Engineer: The target is a DNA-binding helix-turn-helix protein from Lachnospiraceae: MEYPVLDAKATGARIKEIRKAYHIKVEEIARFMGFESDQAVYKWQRGDSLPTVDNLYALSRLFGTSVDDILRGSREKDESSSLPVYRDFYETKLAG

The starting design is a 64-residue minibinder: MTVEELFEEAERLGREGKYKEEAEVIKRILERIYGMKDRELWIRAFALKRANIKNMKLAKAINQ

Here is the predicted structure of the unmutated complex.
């Protein structure tokens, strides 16, 4: 059984995909994060580094997504997400 | 116009389905808040932008 790890390259590609889908500029992300330059965001998109946990939280708020929607793991392509088990579990638990 | 007046205008235009005009107001909001450290304003502005893009995409699909 393989230990799941984050895929920096896939995660970066995902960040770029979401940003482009909503016409968000790299500059705007850097400004929102309080960065002095765009370099960290470009590094994320290339897969040269992963955002920190705090960066991911901020990205999730900016993108209107969950952190999980941004992260990609080494086994993400093999996972069947057609089953709504995780979502049903949370919805049932929160309904009480 | 104040930042809040711009937000109110964008929200009104979105409710009226005037998405192209809404997009221009959202652009003005982003320009006005650029450099401000108020994260709530940025989150609110990008929520409007995401909704606007989704609505314009839907409107284009219906028109075809």
């Amino acid at each position: 059984m393989e230990y799941p790890v984050l895929d920096a390259k896939a995660t970066g590609a995902r960040i770029k995909e979401i940003r482009k889908a909503y016409h968000i500029k790299v500059e705007e992300i850097a400004r929102f994060m309080g960065f002095e330059s765009d370099q960290a965001v470009y590094k994320w998109q290339r897969g040269d580094s992963l955002p920190t946990v705090d960066n991911l939280y901020a990205l999730s708020r900016l993108f209107g997504t969950s952190v999980d929607d941004i992260l990609r793991g080494s086994r993400e392509k093999d996972e069947s997400s057609s089953l709504p088990v995780y979502r049903d579990f949370y919805e049932t638990k929160l309904a009480g | 116009m104040t930042v809040e007046e711009l937000f109110e205008e964008a929200e009104r235009l979105g409710r009226e389905g005037k998405y192209k005009e809404e997009a221009e107001v959202i652009k003005r909001i982003l320009e006005r808040i650029y450099g401000m450290k108020d994260r709530e304003l940025w989150i609110r502005a990008f929520a409007l932008k995401r909704a606007n893009i989704k609505n314009m995409k839907l409107a284009k699909a219906i028109n075809q």

How does it sit?

Analyst: Every structure and outcome here is a prediction, not a measurement. The binder docks mainly through helix 3. Its Arg39, Trp42 and Ile43 gather around target Phe32, while Phe46 meets target Ile24, Glu28 and Leu62. Further along, Lys49, Arg50 and Ile53 cover target Tyr22 and His23.

Engineer: What does binder Phe46 to Leu do?

Analyst: It gives a much poorer predicted binder, with no reliable docking. The smaller side chain probably cannot replace the ring's packing in this setting.

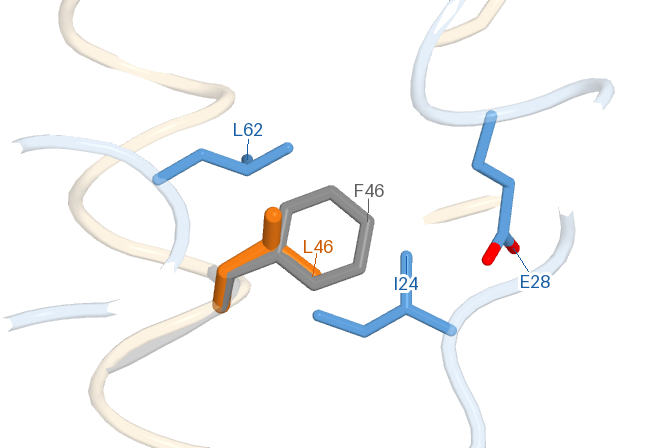
Phe46 to Leu near target Ile24, Glu28 and Leu62, with the old side chain gray, the new orange and target residues blue. Each close-up shows one of several predicted models, with close polar atoms joined by dashes; a bond that most other predictions lack is treated as absent in the text.

Engineer: And Tyr34 to Ser with Lys54 to Glu?

Analyst: The modelled interaction is essentially unchanged, so the start remains our baseline. Glu54, on helix 3, gains a hydrogen bond to target Tyr22, while Ser34, in the preceding loop, gives up most of the packing against target Arg31. The effects may cancel.

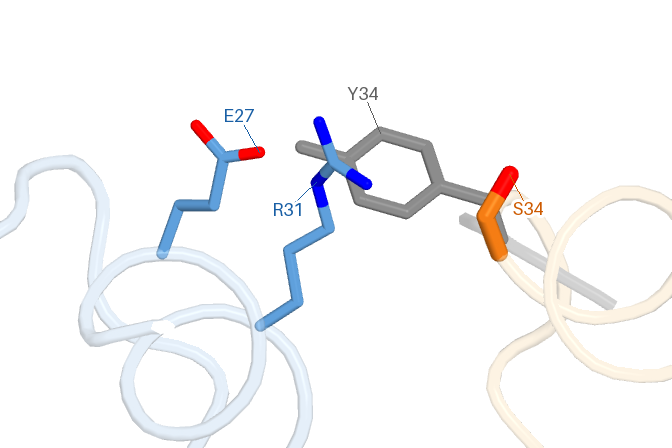
Tyr34 to Ser near target Glu27 and Arg31.

Engineer: What about Met36 to Ser with Lys54 to Glu?

Analyst: This is a better predicted binder and becomes the baseline. Glu54 again hydrogen-bonds to target Tyr22, where lysine had no lasting contact. Loop position 36 stays off the target, though its substitution could contribute indirectly.

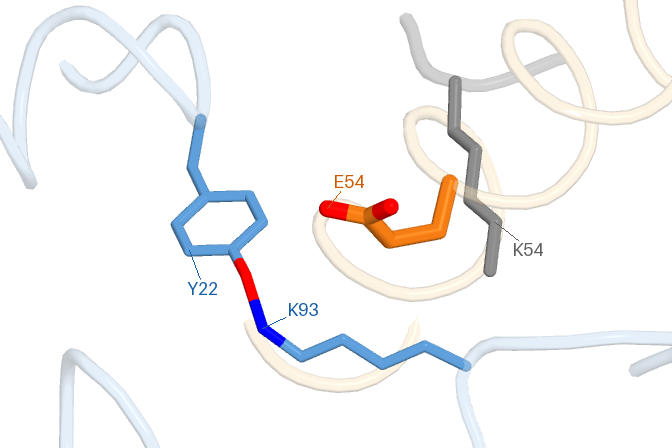
Lys54 to Glu near target Tyr22 and Lys93.

Engineer: The next step combines Gly35 to Asp, Ala51 to Glu, Lys57 to Ala and Leu58 to Ile.

Analyst: The modelled interaction gets stronger, and all four carry forward. Asp35 gives the loop a new salt bridge to target Arg31. That is a plausible cause, since the other three make no stable contact, but it is not isolated.

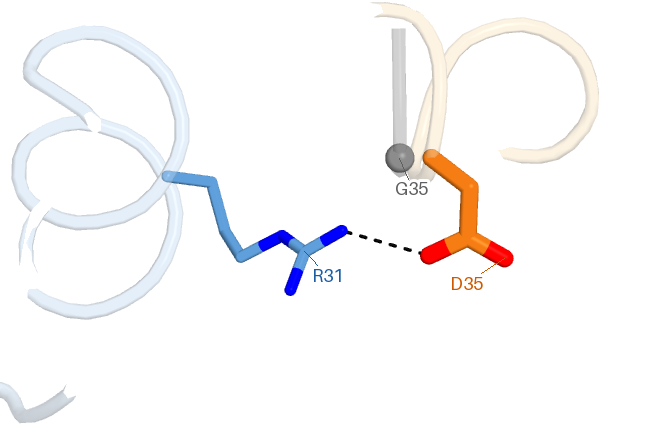
Gly35 to Asp near target Arg31.

Engineer: How about Arg39 to Tyr with Lys49 to Tyr?

Analyst: The pair is predicted to destabilize the complex greatly. Packing survives, but Arg39's hydrogen bonds to the target backbone at Phe32 and Met33 disappear, as does Lys49's at His23, and the binder shifts. Rigid rings probably cannot reach those backbone groups as flexible, charged chains do.

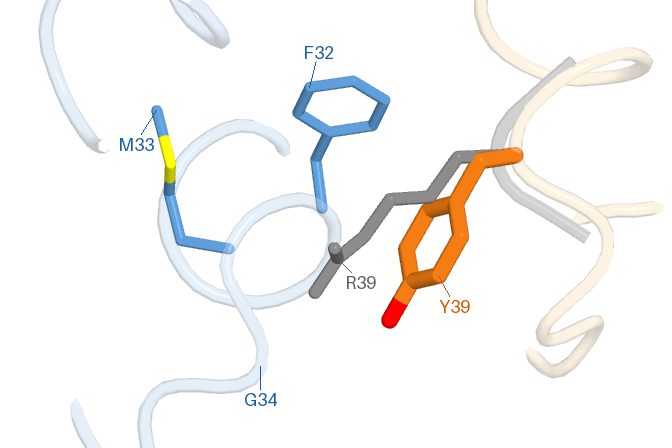
Arg39 to Tyr near target Phe32, Met33 and Gly34.

Engineer: And Lys49 to Leu with Arg50 to Met?

Analyst: The modelled interaction gets far weaker, leaving the binder's placement uncertain. Neither new side chain can donate hydrogen bonds, so losing those to the target backbone at His23, Leu62 and Phe63 is a likely cause.

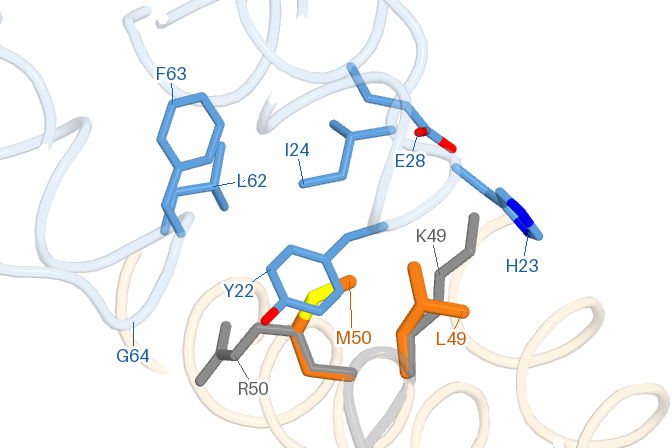
Lys49 to Leu and Arg50 to Met near target Tyr22, His23, Leu62 and Phe63.

Engineer: What comes of Ile43 to Gly with Phe46 to Leu?

Analyst: They are predicted to stabilize the complex and join the baseline. Gly43 surrenders most of isoleucine's packing against target Phe32 and Arg61, while Leu46 keeps target Glu28 and Leu62. Binder Lys49 gains a salt bridge to that glutamate, though Arg50 loses its bond to target Phe63. Leu46 alone was very damaging in the starting design, so context matters: glycine may let the helix settle differently, or the intervening substitutions may help.

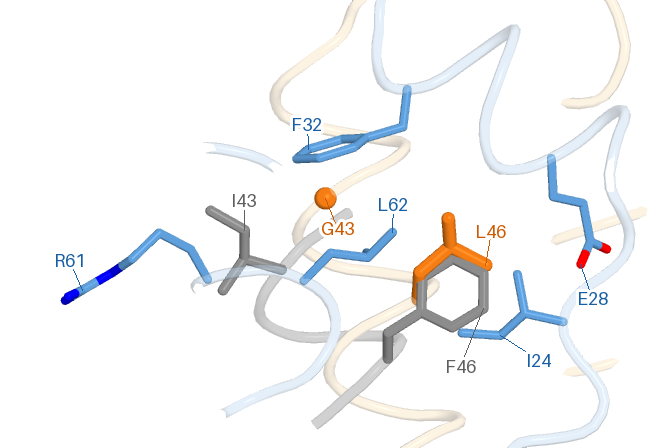
Ile43 to Gly and Phe46 to Leu near target Ile24, Glu28, Phe32, Arg61 and Leu62.

Engineer: What about Arg50 to Phe alone?

Analyst: It is a far poorer predicted binder. The ring lies against target Tyr22, Ile24, Leu62 and Phe63, but arginine's hydrogen bond to the Leu62 backbone is gone. Hydrophobic contact apparently cannot compensate.

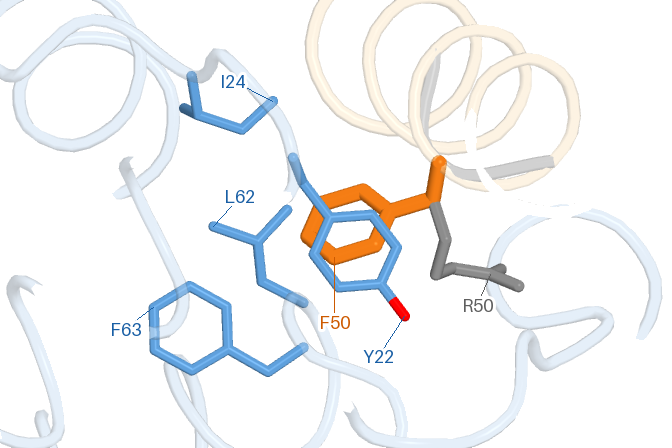
Arg50 to Phe near target Tyr22, Ile24, Leu62 and Phe63.

Engineer: And Leu46 to Val with Ile53 to His?

Analyst: The modelled interaction gets weaker. Val46 trades target Glu28 for Ile24, and His53 still meets target Tyr22 and His23. Either valine's shorter reach or histidine's polarity could be responsible.

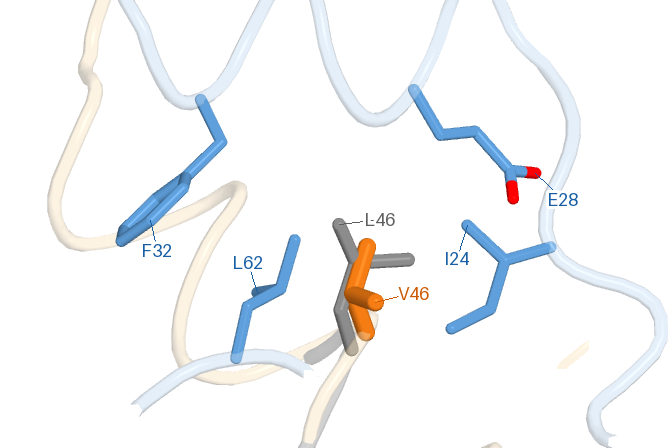
Leu46 to Val near target Ile24, Glu28, Phe32 and Leu62.

Engineer: How does Trp42 to Tyr with Ile53 to Ala fare?

Analyst: Predicted binding is much weaker. Tyr42 loses target Phe32 and Ala53 loses target His23, suggesting that the smaller side chains cover too little surface.

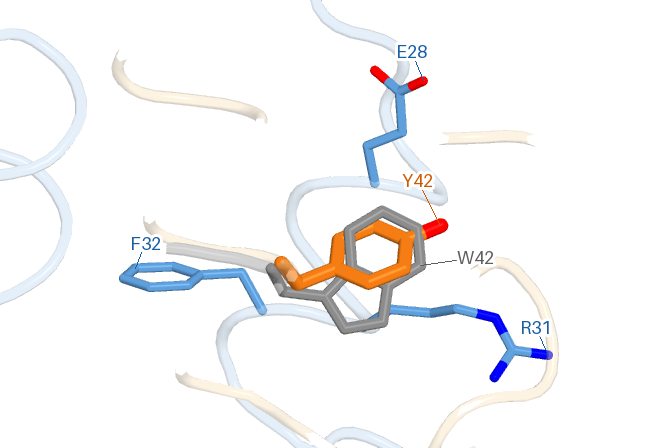
Trp42 to Tyr near target Glu28, Arg31 and Phe32.

Engineer: Suppose Trp42 to Tyr and Ile53 to Ala come with Val3 to Ile and Glu54 to Lys.

Analyst: That is a poorer predicted binder than the baseline, by a smaller margin. Tyr42 retains target Phe32 this time, which may soften the loss, but Ala53 still misses target His23. Lys54 touches target Tyr22 and Val85 without glutamate's hydrogen bond, and position 3, on helix 1, stays off the interface.

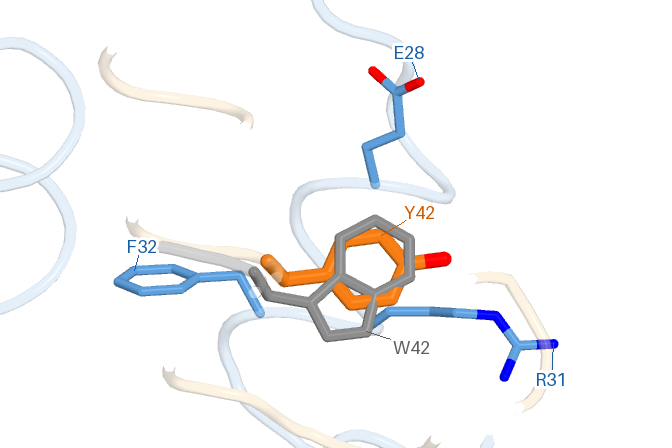
Trp42 to Tyr in this combination, near target Glu28, Arg31 and Phe32.

Engineer: The next step is Leu30 to Ile with Arg50 to Glu.

Analyst: It is predicted to destabilize the complex. Glu50 cannot donate arginine's hydrogen bond to target Leu62, and the binder moves. Ile30, on helix 2, now rests against target Glu28, and binder Tyr34 hydrogen-bonds to target Glu27, perhaps offsetting part of the loss.

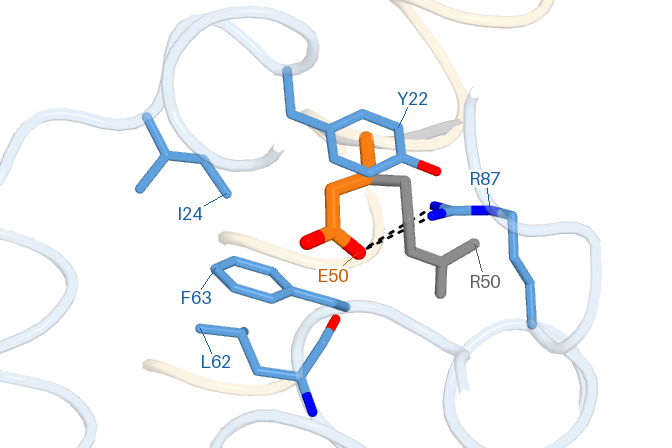
Arg50 to Glu near target Tyr22, Ile24, Leu62, Phe63 and Arg87.

Engineer: What about Tyr34 to Lys, Leu46 to Tyr, Arg50 to Ser and Glu54 to Leu together?

Analyst: The modelled interaction gets much weaker, and no convincing arrangement emerges. The side chains that hydrogen-bonded to target Leu62 and Tyr22 are gone, and tyrosine may crowd position 46, but these effects cannot be separated.

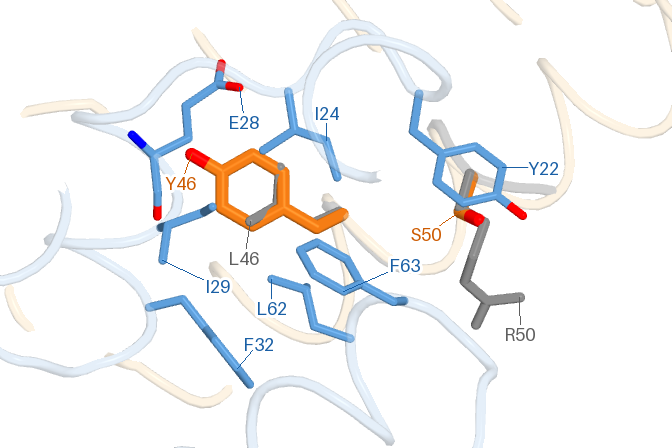
Leu46 to Tyr and Arg50 to Ser near target Tyr22, Ile24, Glu28 and Leu62.

Engineer: And Leu46 to Glu alone?

Analyst: It makes a far poorer predicted binder, without a dependable pose. Leucine lay against target Glu28 and Leu62, where a carboxylate would probably face both charge repulsion and costly burial.

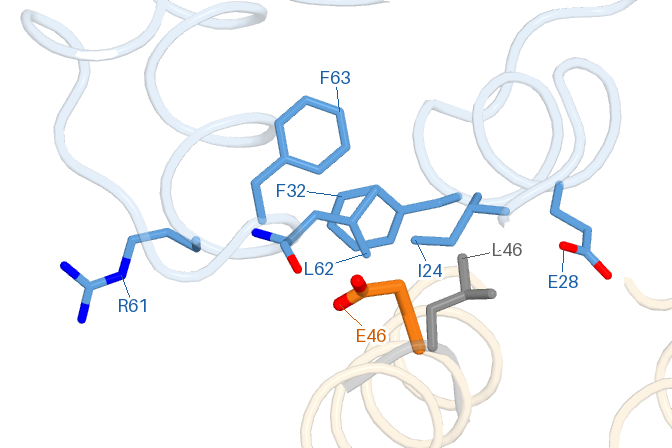
Leu46 to Glu near target Ile24, Glu28, Phe32 and Leu62.

Engineer: What does Tyr34 to Glu do?

Analyst: The modelled interaction gets stronger, making this the baseline. The contacts do not explain why, since both residues make the same backbone hydrogen bond to target Arg31. Extra negative charge in that arginine's neighbourhood may help.

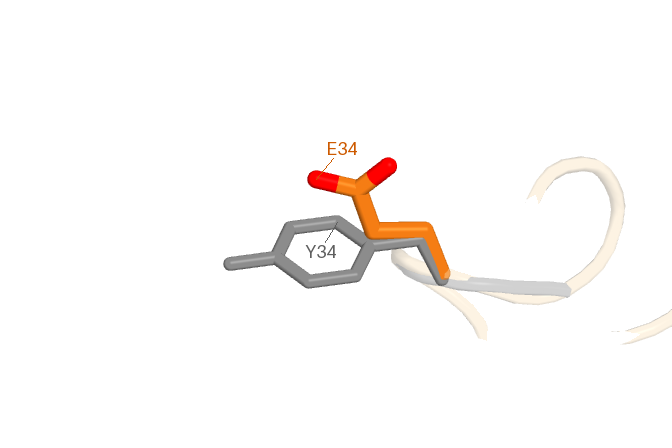
Tyr34 to Glu, with no target residue close enough to be drawn.

Engineer: How about Ser36 to Asn with Arg39 to Ile?

Analyst: They are predicted to destabilize the complex severely. Position 36 only grazes target Arg31 either way. Ile39 keeps target Gly34 but loses Phe32 and Met33, so its shorter reach is the likelier cause.

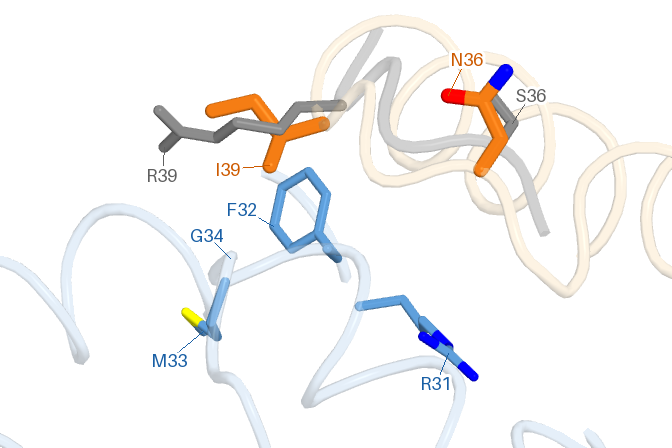
Ser36 to Asn and Arg39 to Ile near target Arg31, Phe32, Met33 and Gly34.

Engineer: And Ile53 to Gln?

Analyst: It is a poorer predicted binder. Glutamine keeps target Tyr22 and His23 but loses Val85, suggesting that this patch prefers a hydrophobic partner.

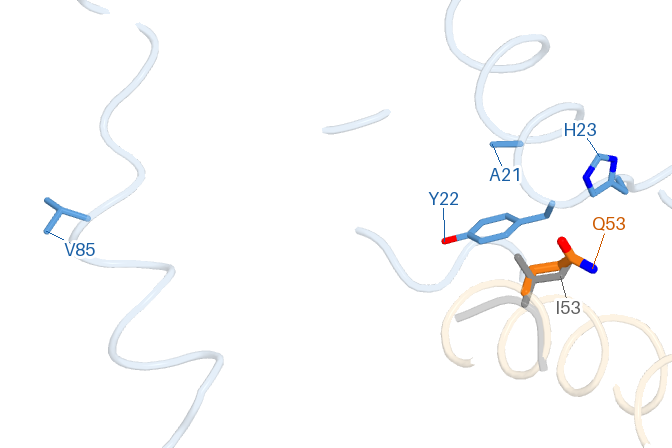
Ile53 to Gln near target Ala21, Tyr22, His23 and Val85.

Engineer: Which design is best overall?

Analyst: The one carrying Glu34, Asp35, Ser36, Gly43, Leu46, Glu51, Glu54, Ala57 and Ile58 is a far better predicted binder than the start, with a confidently modelled interface: MTVEELFEEAERLGREGKYKEEAEVIKRILERIEDSKDRELWGRALALKRENIENMAIAKAINQ

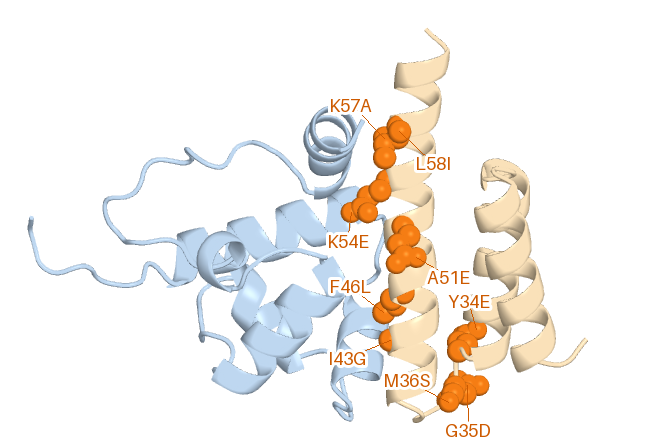
The final complex, with the target pale blue, the binder pale orange and side chains that differ from the start as orange spheres.

Engineer: What does this target want from a binder?

Analyst: The predictions favor a helix that combines hydrophobic packing with hydrogen bonds to the target's backbone. Single substitutions give the clearest evidence: keep Arg50 bonding to target Leu62, hydrophobic Ile53 against target Tyr22, His23 and Val85, and a nonpolar residue at 46 beside target Ile24 and Leu62. Leucine is favored there only in designs that also carry Gly43.

Combined substitutions suggest keeping long Arg39 and broad Trp42 over target Phe32, Lys49 bonding to target His23, and Glu54 bonding to target Tyr22. An acidic loop at binder positions 34 and 35 appears to suit target Arg31, while binder Ala57 and Ala61 rest against target Phe89.

The predictions argue against negative charge at 46, smaller or more polar residues at 53, and exchanging the long basic side chains at 39, 49 and 50 for aromatic or aliphatic ones.